# An antibody Fv against a bacterial DUF2442 domain

The surface that this antibody covered on its target, a bacterial DUF2442 domain-containing protein, centred on a short helical stretch and a neighbouring loop. It offered exposed prolines and a valine among polar side chains and a lysine. All structures and binding effects described here were inferred by computation, and none was observed in an experiment.

Target sequence: MKWDVINVKSIAPLALQVQFADGTVGKVIFESSHLTGVFEALKNPVTFNQFHIDNVAVAWPGDIDLAPDAMYAQIKSHGEWVLR

Starting antibody: VH: DVQLQESGPSLVKPSQTLSLTCSVTGDSKSNNAWSWIRKFPGNRLEYMGYVNKDGIANYNPSLKSRISITRDTSKNQYYLDLNSVTTEDTATYYCANPDLYYWGQGTLVTVSA VL: DIVLTQSPATLSVTPGNSVSLSCRASQSIDDHLHWYQQKSHESPRLLIKYSSKLFSGIPSRFRGRGRGTRFRLSINSVETEDFGMYFCQQAYTLPFTFGGGTKLEIK

Structure prediction before any mutation:
Amino acid sequence: MKWDVINVKSIAPLALQVQFADGTVGKVIFESSHLTGVFEALKNPVTFNQFHIDNVAVAWPGDIDLAPDAMYAQIKSHGEWVLR
Amino acid sequence: DVQLQESGPSLVKPSQTLSLTCSVTGDSKSNNAWSWIRKFPGNRLEYMGYVNKDGIANYNPSLKSRISITRDTSKNQYYLDLNSVTTEDTATYYCANPDLYYWGQGTLVTVSA
Amino acid sequence: DIVLTQSPATLSVTPGNSVSLSCRASQSIDDHLHWYQQKSHESPRLLIKYSSKLFSGIPSRFRGRGRGTRFRLSINSVETEDFGMYFCQQAYTLPFTFGGGTKLEIK
């Protein structure tokens, strides 16, 4: 799928750069307001740094992941995805 | 419920390698990395680094290539090696969970000739 | 590295009075600041996580506040068991860093 994530790297605290299968590159940025519930663990940079690609999606230990199609749509529309 | 205990020699000579073990009990599933911290005489605390469940480590740049943090998955043990020590490495060494919410009792290591 | 500056270095107080401790960060760390107590011959004990969240088992006389670069720990009606060292720690970026501490002692 064009929105399959093929590369991910950290660019700042709570911020990632992602690359999709079609060559699209964009940023994913977490605001504090989003770090609740299952995402609360990501406030800890030790946990955040364990981002990886799991089955074409950005994921962390503990069954935390981001939907690649939603990420792709946000990056195509706005140049980045800011999770609030 | 999580319990951490540091162990190793209390006296190390300059230029040798300081080697410590952190033994973890009572951890079920929430902790995926373990950290080392040291406290110098005069109450200065320094975060040294961590190792995660996959054996990948992250180190304080201040320690450069002197530090190694590793694990033995079969023993639930985590190891700190600090090579080429000097008297400046005299400190109480602690292990802790990833959030630094739970710390071991600490072990004093003196570096002296 | 993010530098944390604690003040005062020493704070003398009569039990029953209230105190406030300061921690200032060299850059914004949002609410990613923890407060610890360490008594002689003990390990650090977490009091407050994320600036204002009281950790489990900590008495409610401890209260934290702040965001960005300026943080405070308050202790209402200091008890004799509260004397010891207090440290702030930033949990925003690696390596984690600690303040130099405030010694709380009996007046």

Residues are numbered sequentially along each chain, without a standard antibody scheme. Antibody residues are labelled heavy or light, and the rest belong to the target.

At the start, the light chain surrounded the target's Lys43 and reached Ser32, Glu40, Pro13 and Pro45. The heavy chain hydrogen-bonded to Asn44 and Gln50, and both chains packed against Val46. Each variant was built from and compared with the reference, the best design up to that point.

## 1. Heavy Tyr50 to Ile and light Tyr50 to His

The variant combining heavy Tyr50 to Ile with light Tyr50 to His ranked far worse. In the reference, the heavy tyrosine (CDR-H2) lay against Val46 and the light tyrosine (CDR-L2) against Lys43. The variant could not be placed reliably on the target. Both replacements were smaller and may have left gaps, but their effects could not be separated.

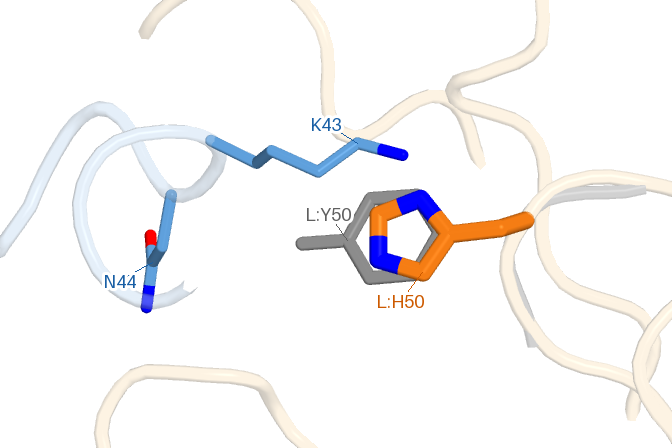
Light Tyr50 to His near Lys43 and Asn44, laid onto the earlier design's pose, with the old side chain gray, the new one orange and target residues blue. The close-ups each come from a single predicted structure, whose polar contacts are dashed; some don't hold up in repeat predictions, and the text doesn't count them.

## 2. Heavy Pro98 to Asn

Changing heavy Pro98 to Asn left the ranking essentially unchanged, and the reference stood. Like proline, asparagine at this CDR-H3 position packed against Val46 and hydrogen-bonded to Asn44 through the backbone. The proline ring therefore seemed dispensable when a side chain of similar size took its place.

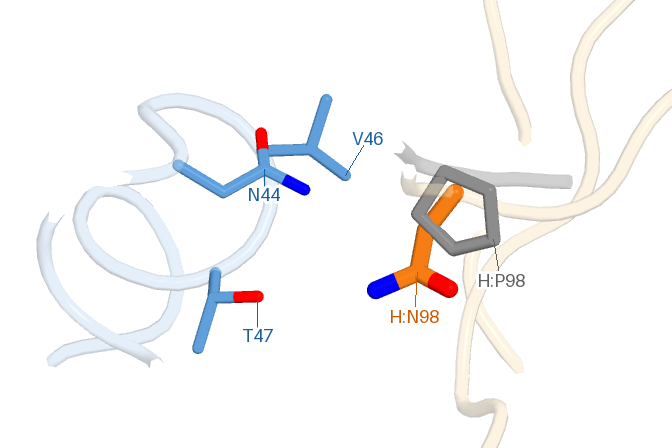
Heavy Pro98 to Asn, with the target's Asn44, Val46 and Thr47.

## 3. Heavy Ala33 to Ile

Heavy Ala33 to Ile was predicted to boost binding and was carried forward. The CDR-H1 alanine had only grazed Val46 and Gln50, whereas isoleucine packed against both. Gln50 also changed hydrogen-bond partners, leaving heavy Asn32 for heavy Tyr50 and heavy Asn52. The larger nonpolar side chain probably filled spare room and may have helped position the glutamine.

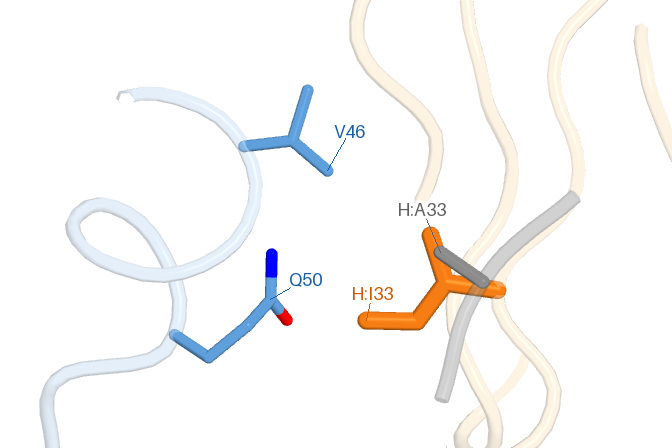
Heavy Ala33 to Ile beside the target's Val46 and Gln50.

## 4. Heavy Pro98 to Arg and light Leu94 to Ala

Heavy Pro98 to Arg, paired with light Leu94 to Ala, ranked much worse. Both original residues had touched Val46, and the CDR-L3 leucine had also covered Pro45. No dependable binding arrangement emerged. Arginine may have been too bulky for a site that accepted asparagine, or alanine too small to cover the nonpolar patch.

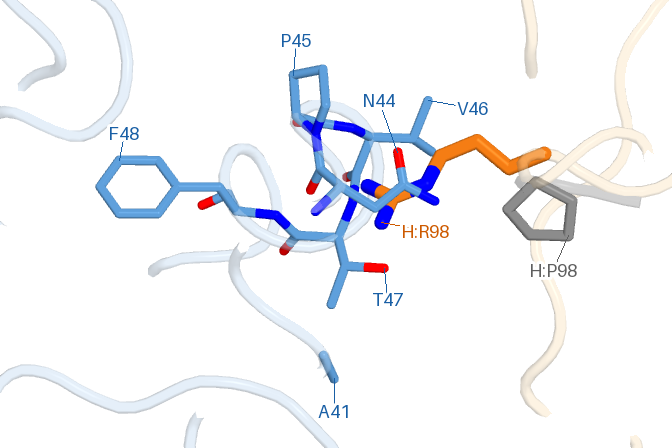
Heavy Pro98 to Arg, laid onto the earlier design's pose, with the target's Ala41 and Asn44 through Phe48.

## 5. Light Asp31 to Gly and light Leu94 to Arg

Together, light Asp31 to Gly and light Leu94 to Arg were predicted to diminish binding sharply. The CDR-L1 aspartate had formed a salt bridge with Lys43, which glycine could not supply. Arginine put a charge where leucine had met Pro45 and Val46. Either change could have been costly, and the modelled complex was too uncertain to show new contacts.

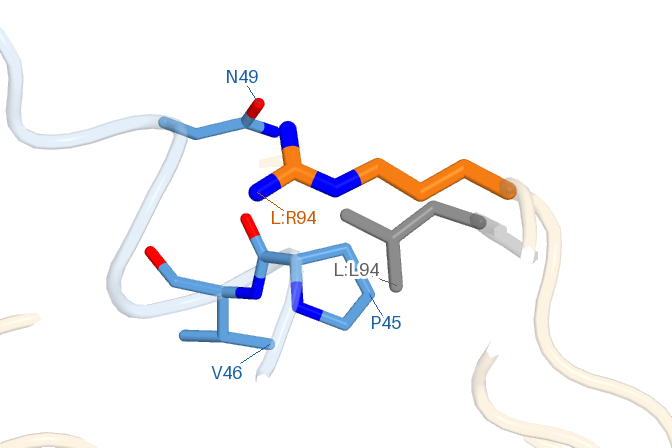
Light Leu94 to Arg, laid onto the earlier design's pose, near the target's Pro45, Val46 and Asn49.

## 6. Heavy Tyr50 to Leu and light His32 to Asn

With heavy Tyr50 to Leu and light His32 to Asn, the design ranked far worse. Leucine still touched Val46 but had no hydroxyl to bond with Gln50. In CDR-L1, asparagine hydrogen-bonded to Lys43, where histidine had packed against it. Elsewhere, heavy Pro98 lost its backbone bond to Asn44, light Asp30 its bond to Ser32, and light Lys53 its salt bridge with Glu40. The new hydrogen bond apparently could not offset this wider loosening.

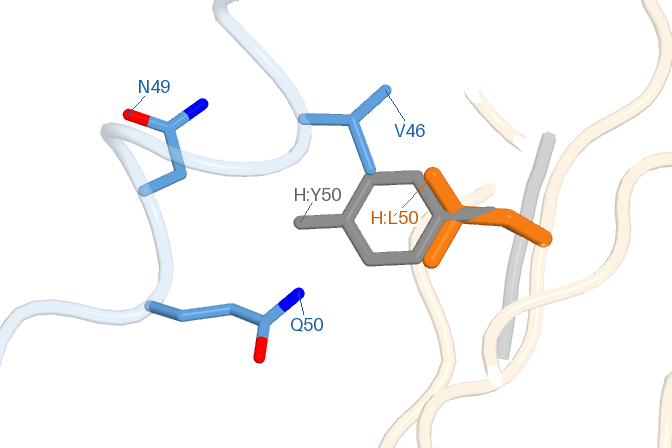
Heavy Tyr50 to Leu, with the target's Val46, Asn49 and Gln50.

## 7. Light Asp31 to Met

Light Asp31 to Met, on its own, was predicted to diminish binding greatly. Uncharged methionine could not maintain the salt bridge with Lys43, and the antibody had no well-defined placement. This isolated mutation suggested that the charge pair was an anchor, and that its loss might have sufficed to undermine variant 5.

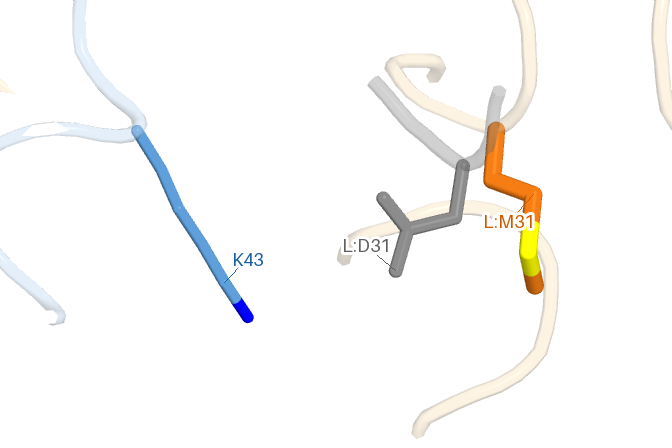
Light Asp31 to Met beside the target's Lys43.

## 8. Heavy Asp99 to Asn and light Leu94 to Pro

The pairing of heavy Asp99 to Asn with light Leu94 to Pro ranked far below the reference. The CDR-H3 aspartate had hydrogen-bonded to Asn44, and a neutral amide is generally a weaker acceptor. Proline may have bent CDR-L3 or reduced its coverage of Pro45 and Val46. The variant gave no trustworthy complex. Each replacement of light Leu94 so far had fared badly, though always alongside another mutation.

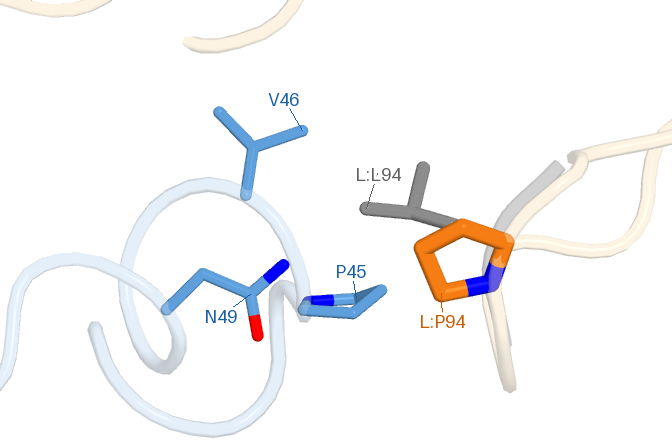
Light Leu94 to Pro, laid onto the earlier design's pose, with the target's Pro45, Val46 and Asn49.

## 9. Heavy Asn32 to Asp and heavy Ile33 to Ala

Mutating heavy Asn32 to Asp and heavy Ile33 to Ala gave a design that ranked worse. Aspartate reached Pro61, whereas the asparagine had lacked a stable partner. Alanine, however, only brushed Val46 and no longer packed on Gln50, and the bond from heavy Tyr50 to Gln50 disappeared. This mirrored variant 3, making the loss of isoleucine the likelier cause.

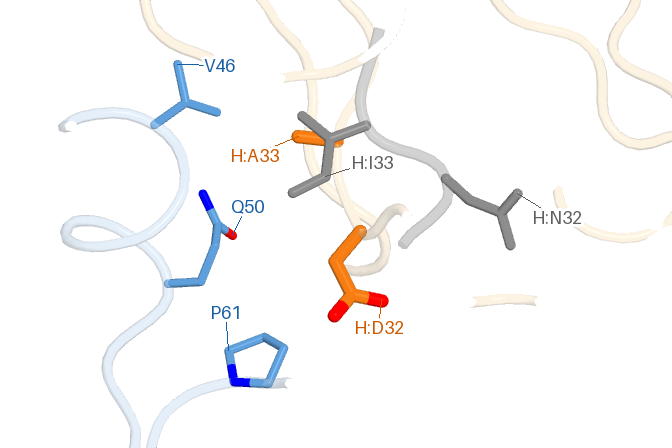
Heavy Ile33 to Ala and heavy Asn32 to Asp, with the target's Val46, Gln50 and Pro61.

## 10. Light Thr93 to Trp and light Phe96 to Leu

Light Thr93 to Trp with light Phe96 to Leu ranked better, and both CDR-L3 mutations entered the reference. Threonine had scarcely reached Pro13 and Pro45, while tryptophan lay against Ala12 and Pro13. Leucine retained only faint contact with Pro45 and Val46, where phenylalanine had packed. Light Leu94 traded Val46 for Asn49, and heavy Tyr50 gained a hydrogen bond to Asn49. A broad aromatic face suits a proline ring, but neither mutation could be credited separately.

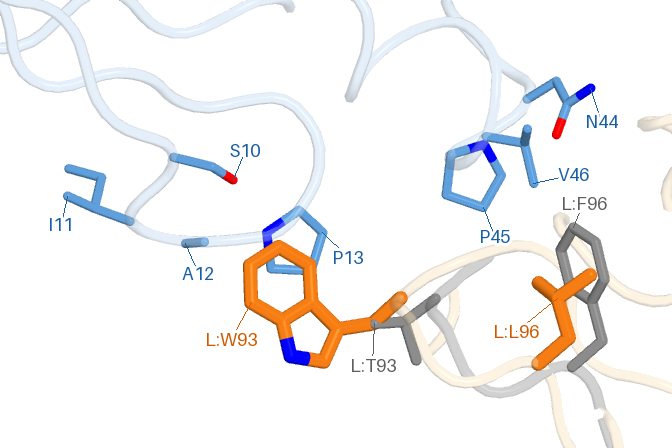
Light Thr93 to Trp and light Phe96 to Leu, with the target's Ser10 through Pro13 and Asn44 through Val46.

## 11. Light Tyr92 to Pro and light Trp93 to Thr

A steep drop in predicted binding followed light Tyr92 to Pro and light Trp93 to Thr. The tyrosine had covered Pro13, and the tryptophan both Ala12 and Pro13. Without them, the antibody's position was uncertain. Threonine had been tolerated earlier, which pointed toward the proline or toward losing both aromatic rings at once.

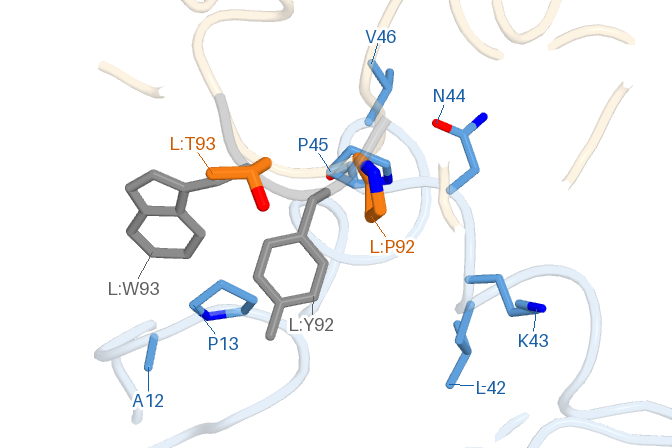
Light Trp93 to Thr and light Tyr92 to Pro, laid onto the earlier design's pose, with the target's Ala12, Pro13 and Leu42 through Val46.

## 12. Light Asp30 to Asn and light Tyr50 to Ala

The variant carrying light Asp30 to Asn and light Tyr50 to Ala ranked much worse. Asparagine gave up the aspartate's hydrogen bond to Ser32 and only skimmed Glu40. Alanine made no lasting contact where tyrosine had flanked Lys43. The antibody shifted, and light His32 lost a hydrogen bond to the Lys43 backbone. As in variant 1, a smaller residue at light position 50 may have left the lysine poorly supported.

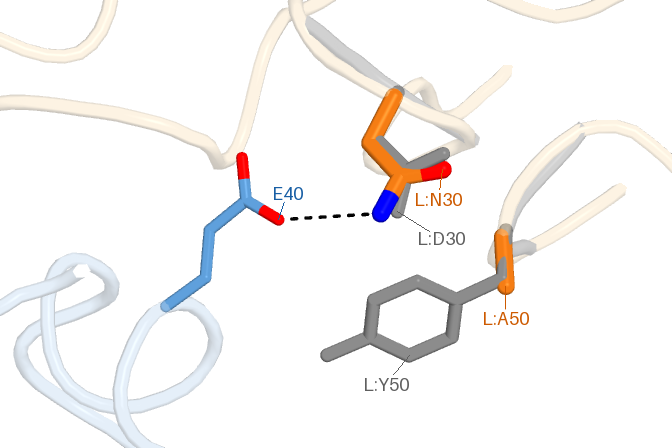
Light Asp30 to Asn and light Tyr50 to Ala, with the target's Glu40 and the old binder laid onto the new pose.

## 13. Heavy Pro98 to Gly and light Trp93 to Tyr

Heavy Pro98 to Gly and light Trp93 to Tyr were jointly predicted to diminish binding. Tyrosine preserved the packing on Ala12 and Pro13. Glycine, unlike the proline that had packed on Val46, made only glancing contact with it and Asn44, and heavy Asp99 lost its bond to Asn44. A looser CDR-H3 was a plausible cause, although the smaller aromatic ring may have contributed.

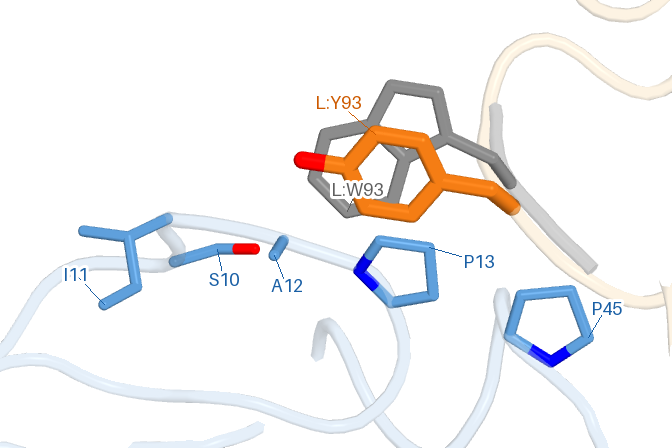
Light Trp93 to Tyr, with the target's Ser10 through Pro13 and Pro45.

## 14. Light Trp93 to Tyr and light Leu96 to Gly

Combining light Trp93 to Tyr with light Leu96 to Gly ranked far worse. The antibody bound differently in the model, with tyrosine against Lys43 instead of Ala12 and Pro13. Glycine lost even the leucine's faint touch on Pro45 and Val46. Since the same tyrosine had stayed in place in variant 13, some bulk at light position 96 may have been needed to support the loop.

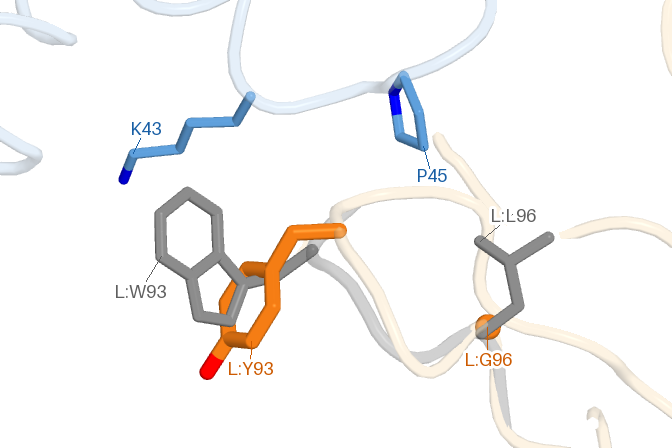
Light Trp93 to Tyr and light Leu96 to Gly, with the target's Lys43 and Pro45 and the old binder laid onto the new pose.

## 15. Light Tyr50 to Trp and light Tyr92 to Trp

Light Tyr50 to Trp and light Tyr92 to Trp were predicted to boost binding, and both were kept. Light Trp50 continued to pack against Lys43, while light Trp92 retained Pro13 and extended to Leu14. The larger rings probably covered more nonpolar surface, including the lysine's hydrocarbon stem, though their separate contributions were unresolved.

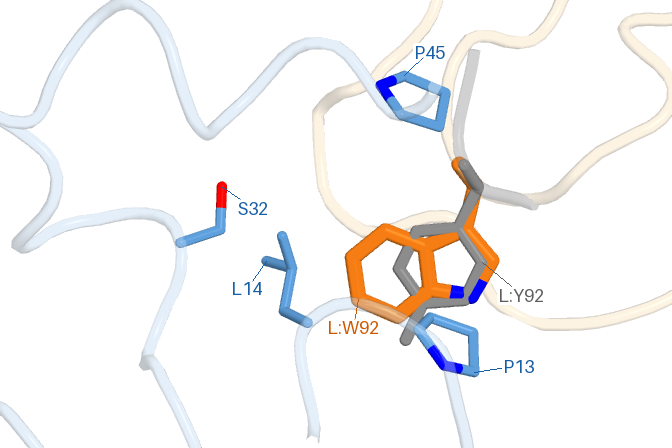
Light Tyr92 to Trp, with the target's Pro13, Leu14, Ser32 and Pro45.

## What the target favored

Variant 15 was the best design overall and ranked far better than the start, with a confidently predicted interface. It carried heavy Ala33 to Ile, light Tyr50 to Trp, light Tyr92 to Trp, light Thr93 to Trp and light Phe96 to Leu.

Final antibody: VH: DVQLQESGPSLVKPSQTLSLTCSVTGDSKSNNIWSWIRKFPGNRLEYMGYVNKDGIANYNPSLKSRISITRDTSKNQYYLDLNSVTTEDTATYYCANPDLYYWGQGTLVTVSA VL: DIVLTQSPATLSVTPGNSVSLSCRASQSIDDHLHWYQQKSHESPRLLIKWSSKLFSGIPSRFRGRGRGTRFRLSINSVETEDFGMYFCQQAWWLPLTFGGGTKLEIK

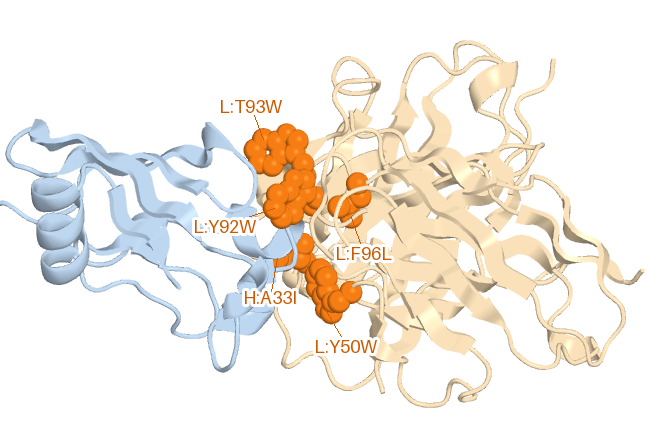
The whole final complex, with the target pale blue, the binder pale orange and side chains that differ from the start as orange spheres.

The predictions favored an acid at light position 31 to pair with Lys43, flanked by the rings of light His32 and light Trp50, with light Asp30 bonded to Ser32. They also favored large aromatics at light positions 92 and 93 over Ala12, Pro13 and Leu14, and leucine at light position 94 against Pro45 and Asn49.

On the heavy side, the preferred arrangement placed heavy Ile33 against Gln50, heavy Tyr50 against Val46 with its hydroxyl available to Asn49 and Gln50, and heavy Asn52 bonded to Gln50. Heavy Asp99 held Asn44, beside a compact proline or asparagine at heavy position 98.

The clearest change to avoid was removing the acidic partner of Lys43. On the less specific evidence of paired mutations, the predictions also disfavored shrinking the aromatic contacts, putting glycine or proline into the contacting loops, and placing arginine against Pro45 and Val46.